Target, a TIGR03792 family protein (residues unprefixed): MVIEWLTFEMAPEHRERFIQADTEIWTAALSQYSGFVSKEIWIDPARENQVTAVIRWSTREAWKSIPGDALEPVAQRFNQALEFDYEMVESREFQVRRFPTTT

Starting antibody Fv (heavy chain H:, light chain L:, each numbered sequentially): VH: QVQLVQSGAEVKKPGASVKVSCKASGYTFTDYSMHWVRQAPGQGLEWMGRISLSSGSTKYAPRLQDRVTMTRDTSTSTVYMELSSLRSEDTAVYYCARLRGSRPDYWGQGTTVTVSS VL: DVVMTQSPLSLPVTLGQPASISCKSSQSPSSTYAPNNLNWFQQRPGQSPRRLIYWISNRDSGVPDRFSGSGSGTDFTLKISRVEAEDVGVYYCMQEGIDQDTFGQGTRLEIK

Modelled complex:
């Protein structure tokens, strides 16, 4: 399992609109791919201008095999739904080394 | 209307520092990042860095990282770029710009900095 | 470090003829949320730069439709279908990045 960890910046008053549009557009689109496992949105309480998306992919290959031209229309629709700019300020990849035990 | 108005031309000696200002108006200052781009005489565009105007966080070009500092003052809607340890090759026109994303770009008028012995 | 390589560096063109400018990135500009993050800028003589194309192929407002961008992966192209006298200037590609943005060297377009 691989984690795509993305941090975005925007004006604090736009953060909730960003999260809403992300759910309606990006999460809806990505959830249709068989490699998509889950996605969470994280907020750092000390950084009110930031949103972190945490995307779980089954394998790196399944994630990286999604064609860029399949993602372009989603990105265009997402950006057109927003009436403000945002910036991706960090992109990280993690490999899950150990999973929690189930209870 | 969006305007980016920069401070005036400067002449500096090698080893000095320069601080260029960029005052923004006509939009919500903190909704955008500000970029700095320079152009030496007869040369291409060189990206120097960007500052998030809401948080003050910065990213700098690796070649300039140890000499450039960008700051902002949200109360005056002004961005500053300071370049230290000036060399003759730092002679350039310095632009502030709002240049990313799907929204229109805007550029300051440019500030000429001349570094001469 | 990301390197953007433009070709040609000098482009003499006859009025009314097409022009094509190539840009190659040393890294793919794609990410999940911004898979197409290459831009094209024009700088007319004595003027500040102006963006023409954002995210590979989207024209900015007020840019004539004779300008078009295309490409994928690391290879990108700006085309002018019919060059006009007002198109004289220097054209730059720029890749947006998380840690830095990077301009190409520029292509000088001239009327021959």
């Amino acid at each position: 399992m691989v984690i795509e960890w993305l941090t975005f910046e925007m004006a604090p008053e736009h953060r909730e609109r960003f999260i809403q549009a992300d759910t309606e557009i990006w999460t809806a689109a990505l959830s249709q791919y068989s490699g998509f496992v889950s996605k969470e949105i994280w907020i750092d309480p000390a950084r009110e201008n930031q949103v972190t998306a945490v995307i779980r992919w089954s394998t790196r290959e399944a994630w990286k095999s999604i064609p860029g031209d399949a993602l372009e229309p989603v990105a265009q629709r997402f950006n057109q739904a927003l009436e403000f700019d945002y910036e991706m300020v960090e992109s990280r990849e993690f490999q899950v080394r150990r999973f929690p035990t189930t209870t | 209307q969006v305007q980016l108005v920069q401070s005036g031309a400067e002449v500096k000696k090698p080893g000095a520092s320069v601080k260029v200002s960029c005052k923004a108006s006509g939009y919500t200052f903190t909704d955008y990042s500000m970029h700095w781009v320079r152009q030496a005489p007869g040369q291409g565009l060189e990206w120097m860095g960007r500052i998030s105007l809401s948080s003050g966080s910065t990213k700098y070009a690796p070649r300039l990282q140890d000499r450039v500092t960008m700051t902002r003052d949200t109360s005056t809607s002004t961005v500053y770029m300071e370049l230290s340890s000036l060399r003759s090759e730092d002679t350039a026109v310095y632009y502030c710009a709002r240049l990313r994303g799907s929204r229109p770009d805007y550029w300051g008028q440019g500030t000429t900095v001349t570094v001469s012995s | 470090d990301v390197v953007m390589t433009q070709s040609p560096l000098s482009l003499p063109v006859t009025l009314g003829q097409p022009a094509s400018i190539s840009c190659k990135s040393s890294q793919s500009p794609s990410s999940t949320y911004a898979p197409n993050n290459l831009n094209w800028f024009q700088q007319r003589p004595g003027q500040s730069p102006r963006r023409l194309i954002y995210w590979i192929s989207n024209r900015d407002s007020g840019v004539p439709d004779r300008f078009s961008g295309s490409g994928s992966g690391t290879d990108f192209t700006l085309k002018i279908s019919r060059v006009e006298a007002e198109d004289v200037g220097v054209y730059y590609c720029m890749q947006e990045g998380i840690d830095q943005d990077t301009f190409g060297q520029g292509t000088r377009l001239e009327i021959k």

All structures and outcomes here are predictions, with no experimental measurements behind them.

## Round 1: CDR-H1

H:p.Ser33Gly removes a hydrogen bond to the target's Glu87. This binder is predicted to bind as strongly as the starting design, which remains the incumbent. Glycine makes no stable contact, so the bond appears dispensable.

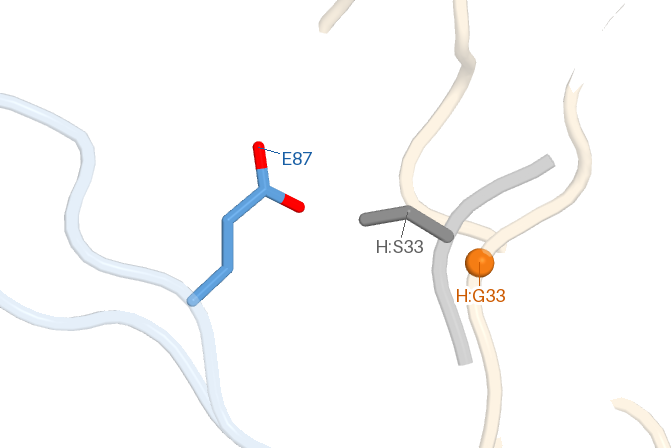
H:p.Ser33Gly beside Glu87, with the old side chain gray, the new residue orange and target residues blue. Only one of the repeated predictions is pictured each time, with dashes for its possible hydrogen bonds; the text counts only contacts that most of the models share.

## Round 2: CDR-L1 and CDR-L3

L:p.Thr32Leu/L:p.Ile98Tyr replaces a threonine that hydrogen-bonds to Glu4 and touches Leu30, and an isoleucine lying along Met88 to Ser91. Carrying both, the binder is unchanged in predicted binding, and the incumbent stays. L:Leu32 meets Glu4, Trp26, Leu30 and Leu71, while L:Tyr98 keeps only Met88. Gains and losses may cancel.

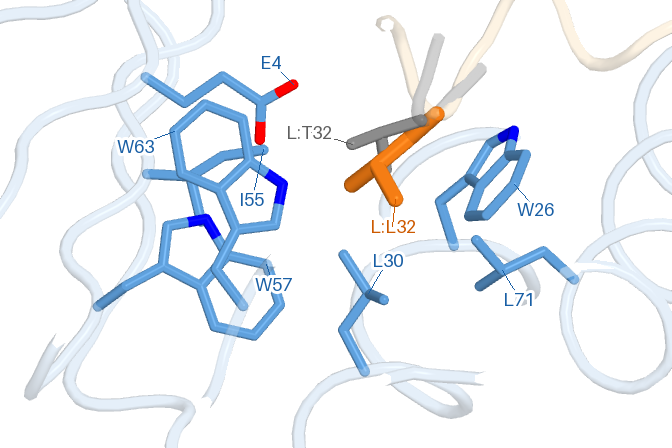
L:p.Thr32Leu among Glu4, Trp26, Leu30, Trp63 and Leu71.

## Round 3: CDR-H1 and CDR-H3

In H:p.Thr30Tyr/H:p.Arg103Ser, the outgoing threonine grazes Ala11, while the arginine hydrogen-bonds to the backbone of Leu82 to Phe84 and pairs with Asp85. With these mutations applied, modelled binding is maintained, and neither is kept. H:Tyr30 still only grazes Ala11, and H:Ser103 loses contact. The arginine's interactions apparently contribute little net benefit.

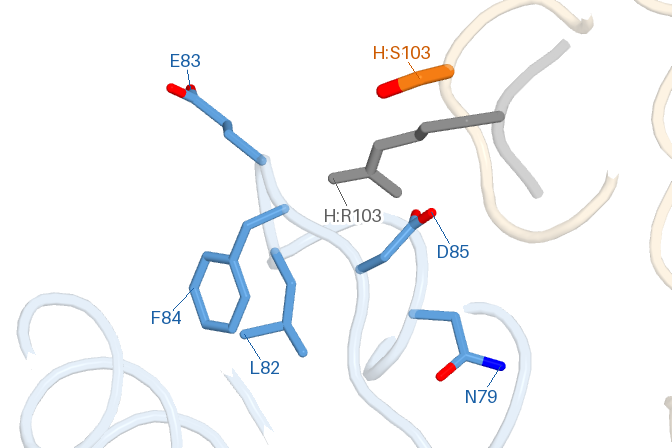
H:p.Arg103Ser near Leu82, Glu83, Phe84 and Asp85.

## Round 4: CDR-H2 and CDR-L1

H:p.Arg50Ser/L:p.Tyr33Arg replaces an arginine salt-bridged to Glu87 and a tyrosine that nestles against Leu6, Phe8 and Trp26 while hydrogen-bonding to Asp22 and Lys39. In the prediction, this mutant looks like a step backward and is dropped. H:Ser50 hardly reaches Glu87. L:Arg33 keeps the nonpolar neighbors and pairs with Asp22, but approaches the positive Lys39. That repulsion, the missing ring or the lost Glu87 bridge could be responsible.

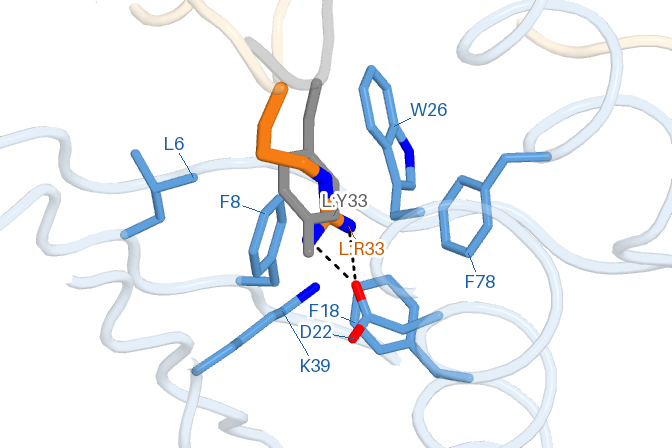
L:p.Tyr33Arg among Leu6, Phe8, Asp22, Trp26 and Lys39.

## Round 5: CDR-H2

H:p.Ser55Thr adds a methyl group to a residue that skims Glu9 and Asn49. The variant is computed to be as good a binder as the incumbent, which stays. Threonine rests against Asn49, probably too modest a contact to matter.

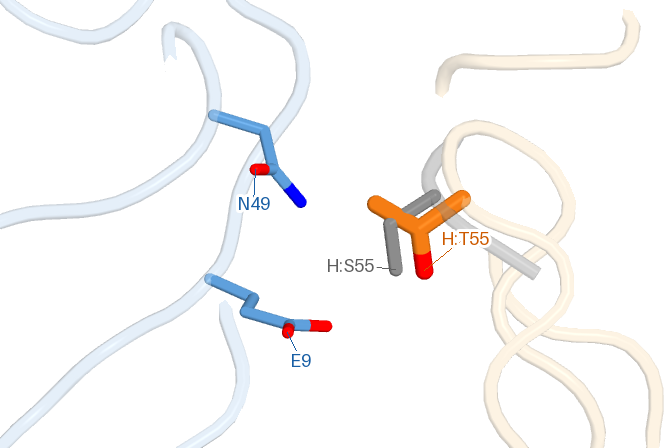
H:p.Ser55Thr beside Glu9 and Asn49.

## Round 6: CDR-H1

H:p.Tyr32Phe/H:p.Ser33Asp alters the tyrosine resting on Asp85 and the serine bonded to Glu87. This binder is predicted to bind more weakly than the incumbent and is discarded. H:Phe32 touches Phe84 and Asp85. H:Asp33 makes a backbone hydrogen bond to Asp85 but brings negative charge near both Asp85 and Glu87. Repulsion is a plausible cause, although the mutations are not separated.

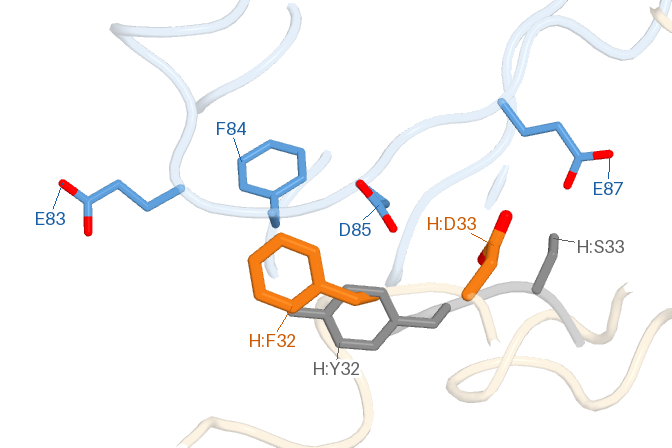
H:p.Tyr32Phe/H:p.Ser33Asp near Phe84, Asp85 and Glu87.

## Round 7: CDR-L2

L:p.Asn58Arg replaces an asparagine hydrogen-bonded to Gln76 on a target helix. Carrying it, the binder is improved in predicted binding and becomes the incumbent. Arginine retains the bond and also lies against Gln76, while L:Trp55 gains contact with Ala75. The longer side chain may fit the helix more closely, and its charge may suit this acidic target.

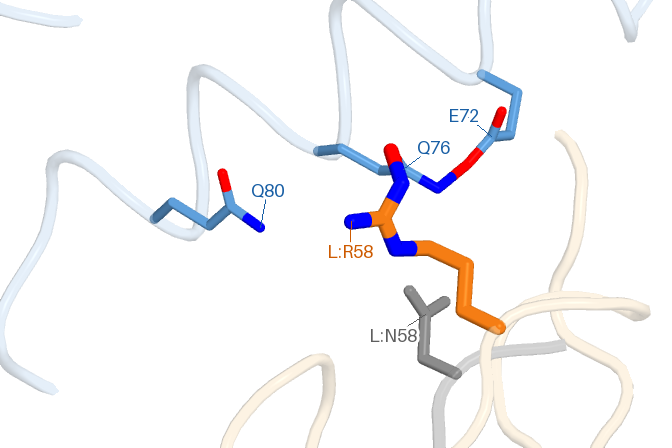
L:p.Asn58Arg with Glu72, Gln76 and Gln80.

## Round 8: CDR-H1 and CDR-H2

H:p.Tyr32His/H:p.Ser52Leu changes the tyrosine on Asp85 and a serine that scarcely reaches Glu9 and Glu87. With both applied, modelled binding is enhanced, and the pair is carried forward. H:His32 only brushes Asp85, but H:Leu52 fits against Glu9, Asp85, Tyr86 and Glu87. H:Ser54 gains a hydrogen bond to the Ala11 backbone and H:Arg100 a salt bridge to Glu87, though L:Arg58 no longer lies against Gln76. Leucine plausibly fills space that serine leaves empty, but its effect is not isolated.

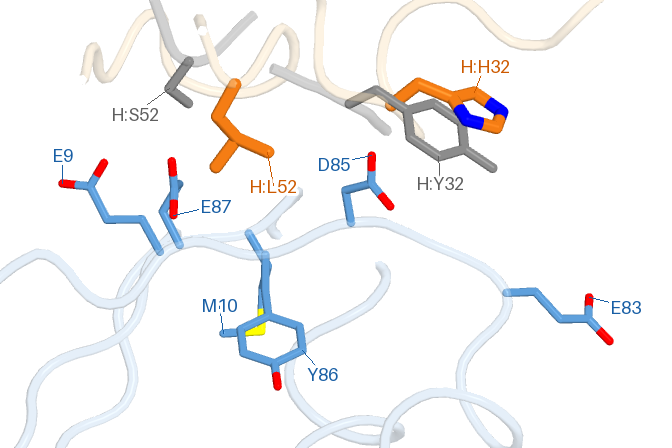
H:p.Tyr32His/H:p.Ser52Leu with Glu9, Asp85, Tyr86 and Glu87.

## Round 9: CDR-H2 and CDR-L1

H:p.Leu52Lys/L:p.Asn37Gly replaces that leucine, between Glu9 and Glu87, and an asparagine in marginal contact with Asn79. The variant is computed to be a worse binder than the incumbent and is set aside. H:Lys52 forms salt bridges with both glutamates, L:Gly37 has no lasting contact, and H:Asp31 loses its hold on His14, Phe84 and Asp85. The new ion pairs may not repay the lost packing and the cost of stripping water from a charge.

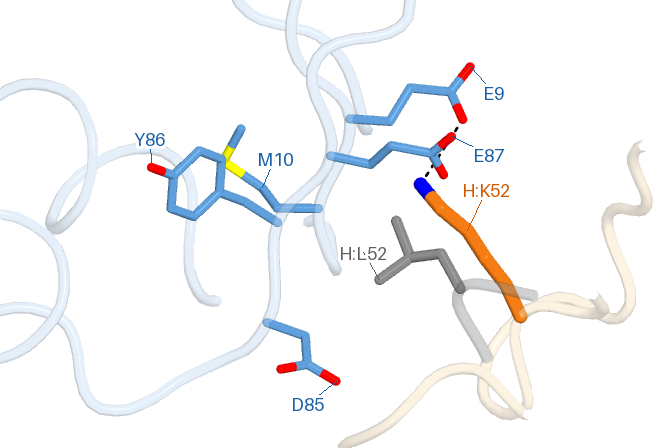
H:p.Leu52Lys with Glu9, Asp85, Tyr86 and Glu87.

## Round 10: CDR-H2

H:p.Ser54Phe replaces the serine that touches Ala11 and bonds to its backbone. As modelled, the mutant looks like a setback, so serine stays. The ring covers Glu9, Met10 and Ala11 but cannot supply that hydrogen bond, suggesting that a small polar residue suits this site.

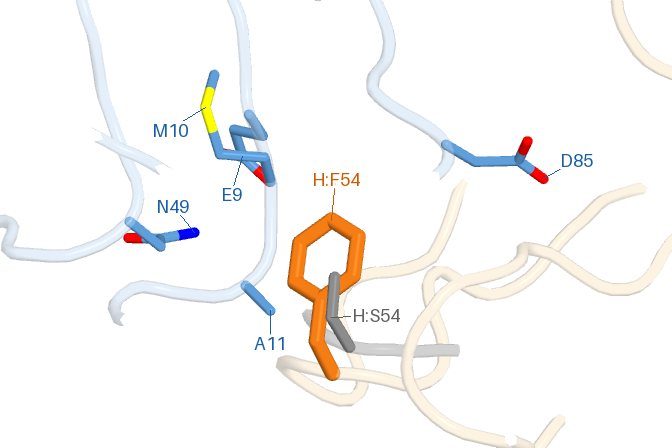
H:p.Ser54Phe beside Glu9, Met10 and Ala11.

## Round 11: CDR-H2 and CDR-H3

In H:p.Lys59Arg/H:p.Arg100Leu, the outgoing lysine touches Glu87 and bonds to the Met88 backbone; the outgoing arginine touches Asp85, bonds to the Tyr86 backbone and pairs with Glu87. This binder is expected to bind as strongly as the incumbent, which is retained. H:Arg59 bonds to the Val89 backbone, and H:Leu100 keeps only Asp85. New hydrogen bonds from H:Ser102 and H:Arg103 around Asn79 and Phe84 may compensate.

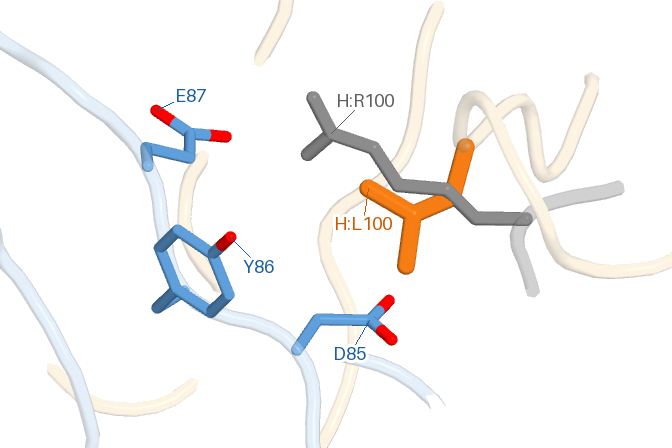
H:p.Arg100Leu beside Asp85, Tyr86 and Glu87.

## Round 12: CDR-H1

H:p.Asp31Tyr replaces an aspartate that sits near the like-charged Glu13, hydrogen-bonds to His14, touches Phe84 and shares a backbone hydrogen bond with Asp85. Carrying it, the binder is probably impaired in predicted binding and is not kept. Tyrosine preserves the Phe84 and Asp85 contacts but merely leans on His14. The lost polar interaction may outweigh any relief from Glu13.

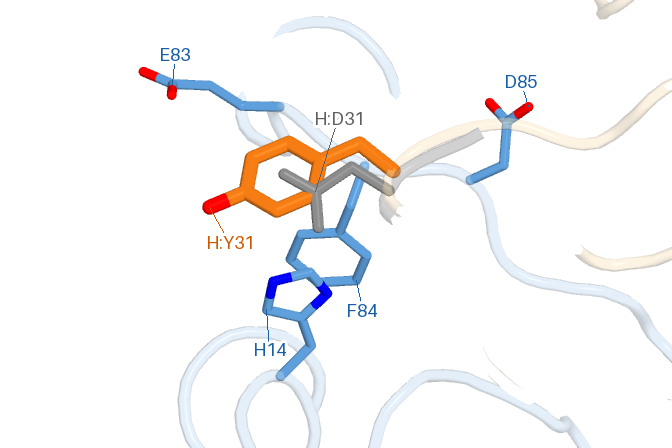
H:p.Asp31Tyr with His14, Phe84 and Asp85.

## Round 13: CDR-H1 and CDR-L1

H:p.Asp31Glu/L:p.Asn36Asp lengthens the same aspartate and replaces an asparagine hydrogen-bonded to Glu72. With both applied, modelled binding is reduced, and the incumbent stands. H:Glu31 retains only the His14 bond, while L:Asp36 almost loses Glu72, plausibly through repulsion. Either change could explain the decline.

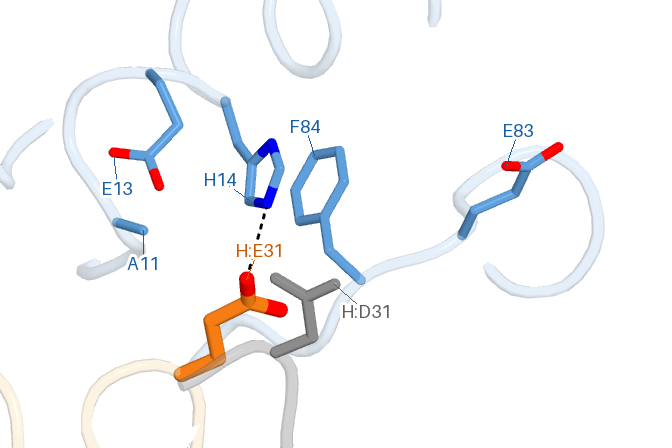
H:p.Asp31Glu near Glu13, His14 and Phe84.

## Round 14: CDR-H1 and CDR-L1

H:p.His32Tyr/L:p.Pro35Val changes residues that only brush Asp85 and Ala75, respectively. In the prediction, this mutant looks like an improvement, and it becomes the incumbent. The restored H:Tyr32 rests on Asp85, L:Val35 sits against Ala75, and H:Asp31 adds packing with His14. Closer fit at either site may explain the gain.

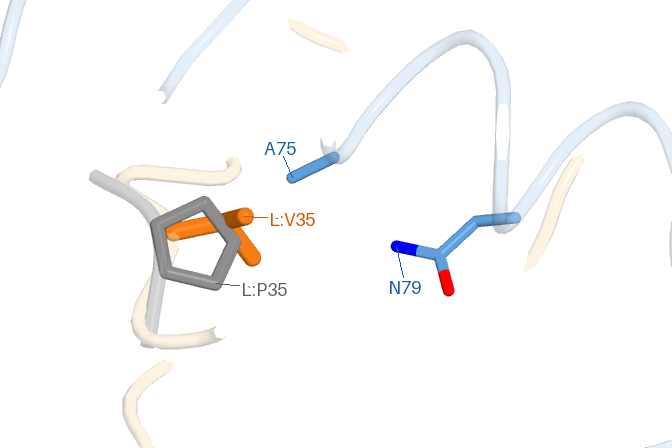
L:p.Pro35Val beside Ala75 and Asn79.

## Round 15: CDR-H1 and CDR-H2

H:p.Asp31Asn/H:p.Leu52Arg replaces the aspartate bonded to His14 and the leucine against Glu9 and Asp85 to Glu87. The variant is computed to be a far worse binder than the incumbent and is rejected. H:Asn31 keeps the His14 and Asp85 hydrogen bonds, and H:Arg52 pairs with Glu9 and Glu87. However, H:Ser54 loses its bond to Ala11, and H:Ser55 and H:Ser57 lose theirs to Glu9. Arginine may disturb the loop's fit, though asparagine could also contribute.

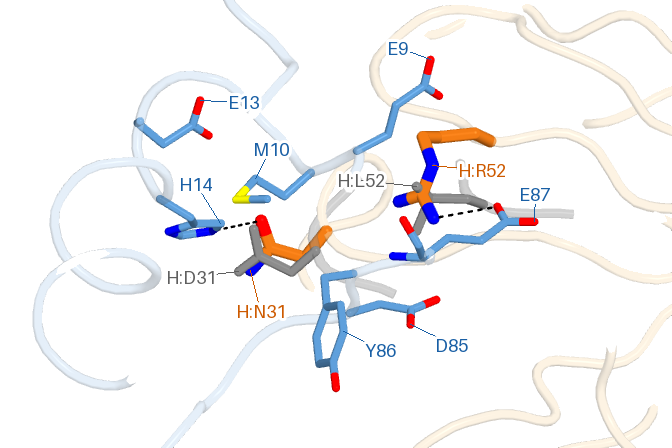
H:p.Asp31Asn/H:p.Leu52Arg with Glu9, His14, Asp85 and Glu87.

## Final design and target preferences

The best design, from round 14, carries H:p.Ser52Leu/L:p.Pro35Val/L:p.Asn58Arg and is predicted to bind far better than the start, with a confidently modelled interface.

Final sequence: VH: QVQLVQSGAEVKKPGASVKVSCKASGYTFTDYSMHWVRQAPGQGLEWMGRILLSSGSTKYAPRLQDRVTMTRDTSTSTVYMELSSLRSEDTAVYYCARLRGSRPDYWGQGTTVTVSS VL: DVVMTQSPLSLPVTLGQPASISCKSSQSPSSTYAVNNLNWFQQRPGQSPRRLIYWISRRDSGVPDRFSGSGSGTDFTLKISRVEAEDVGVYYCMQEGIDQDTFGQGTRLEIK

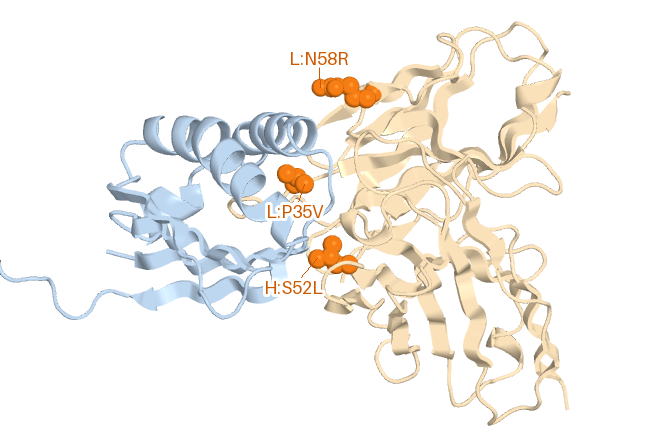
The final complex, with the target pale blue, the binder pale orange and side chains that differ from the start as orange spheres.

On the acidic surface around Glu9, Asp85 and Glu87, the predictions favor designs with nonpolar H:Leu52 beside small hydrogen-bonding residues, particularly H:Ser54. H:Arg50, H:Lys59 and H:Arg100 supply countercharge, and aspartate appears preferred at H:31, facing His14. In the light chain, they favor aromatic, hydrogen-bonding L:Tyr33 against Leu6, Phe8, Asp22, Trp26 and Lys39, and compact, nonpolar L:Val35 on Ala75. L:Arg58 is the only mutation with an isolated predicted benefit, although its Gln76 contact is not evident in the final model.

The predictions disfavor variants with added negative charge at H:33 or L:36, long cations at H:52 or L:33, or a bulky ring at H:54, though only the last is tested alone. On this target, an extra salt bridge seems a poor trade for close packing and existing hydrogen bonds.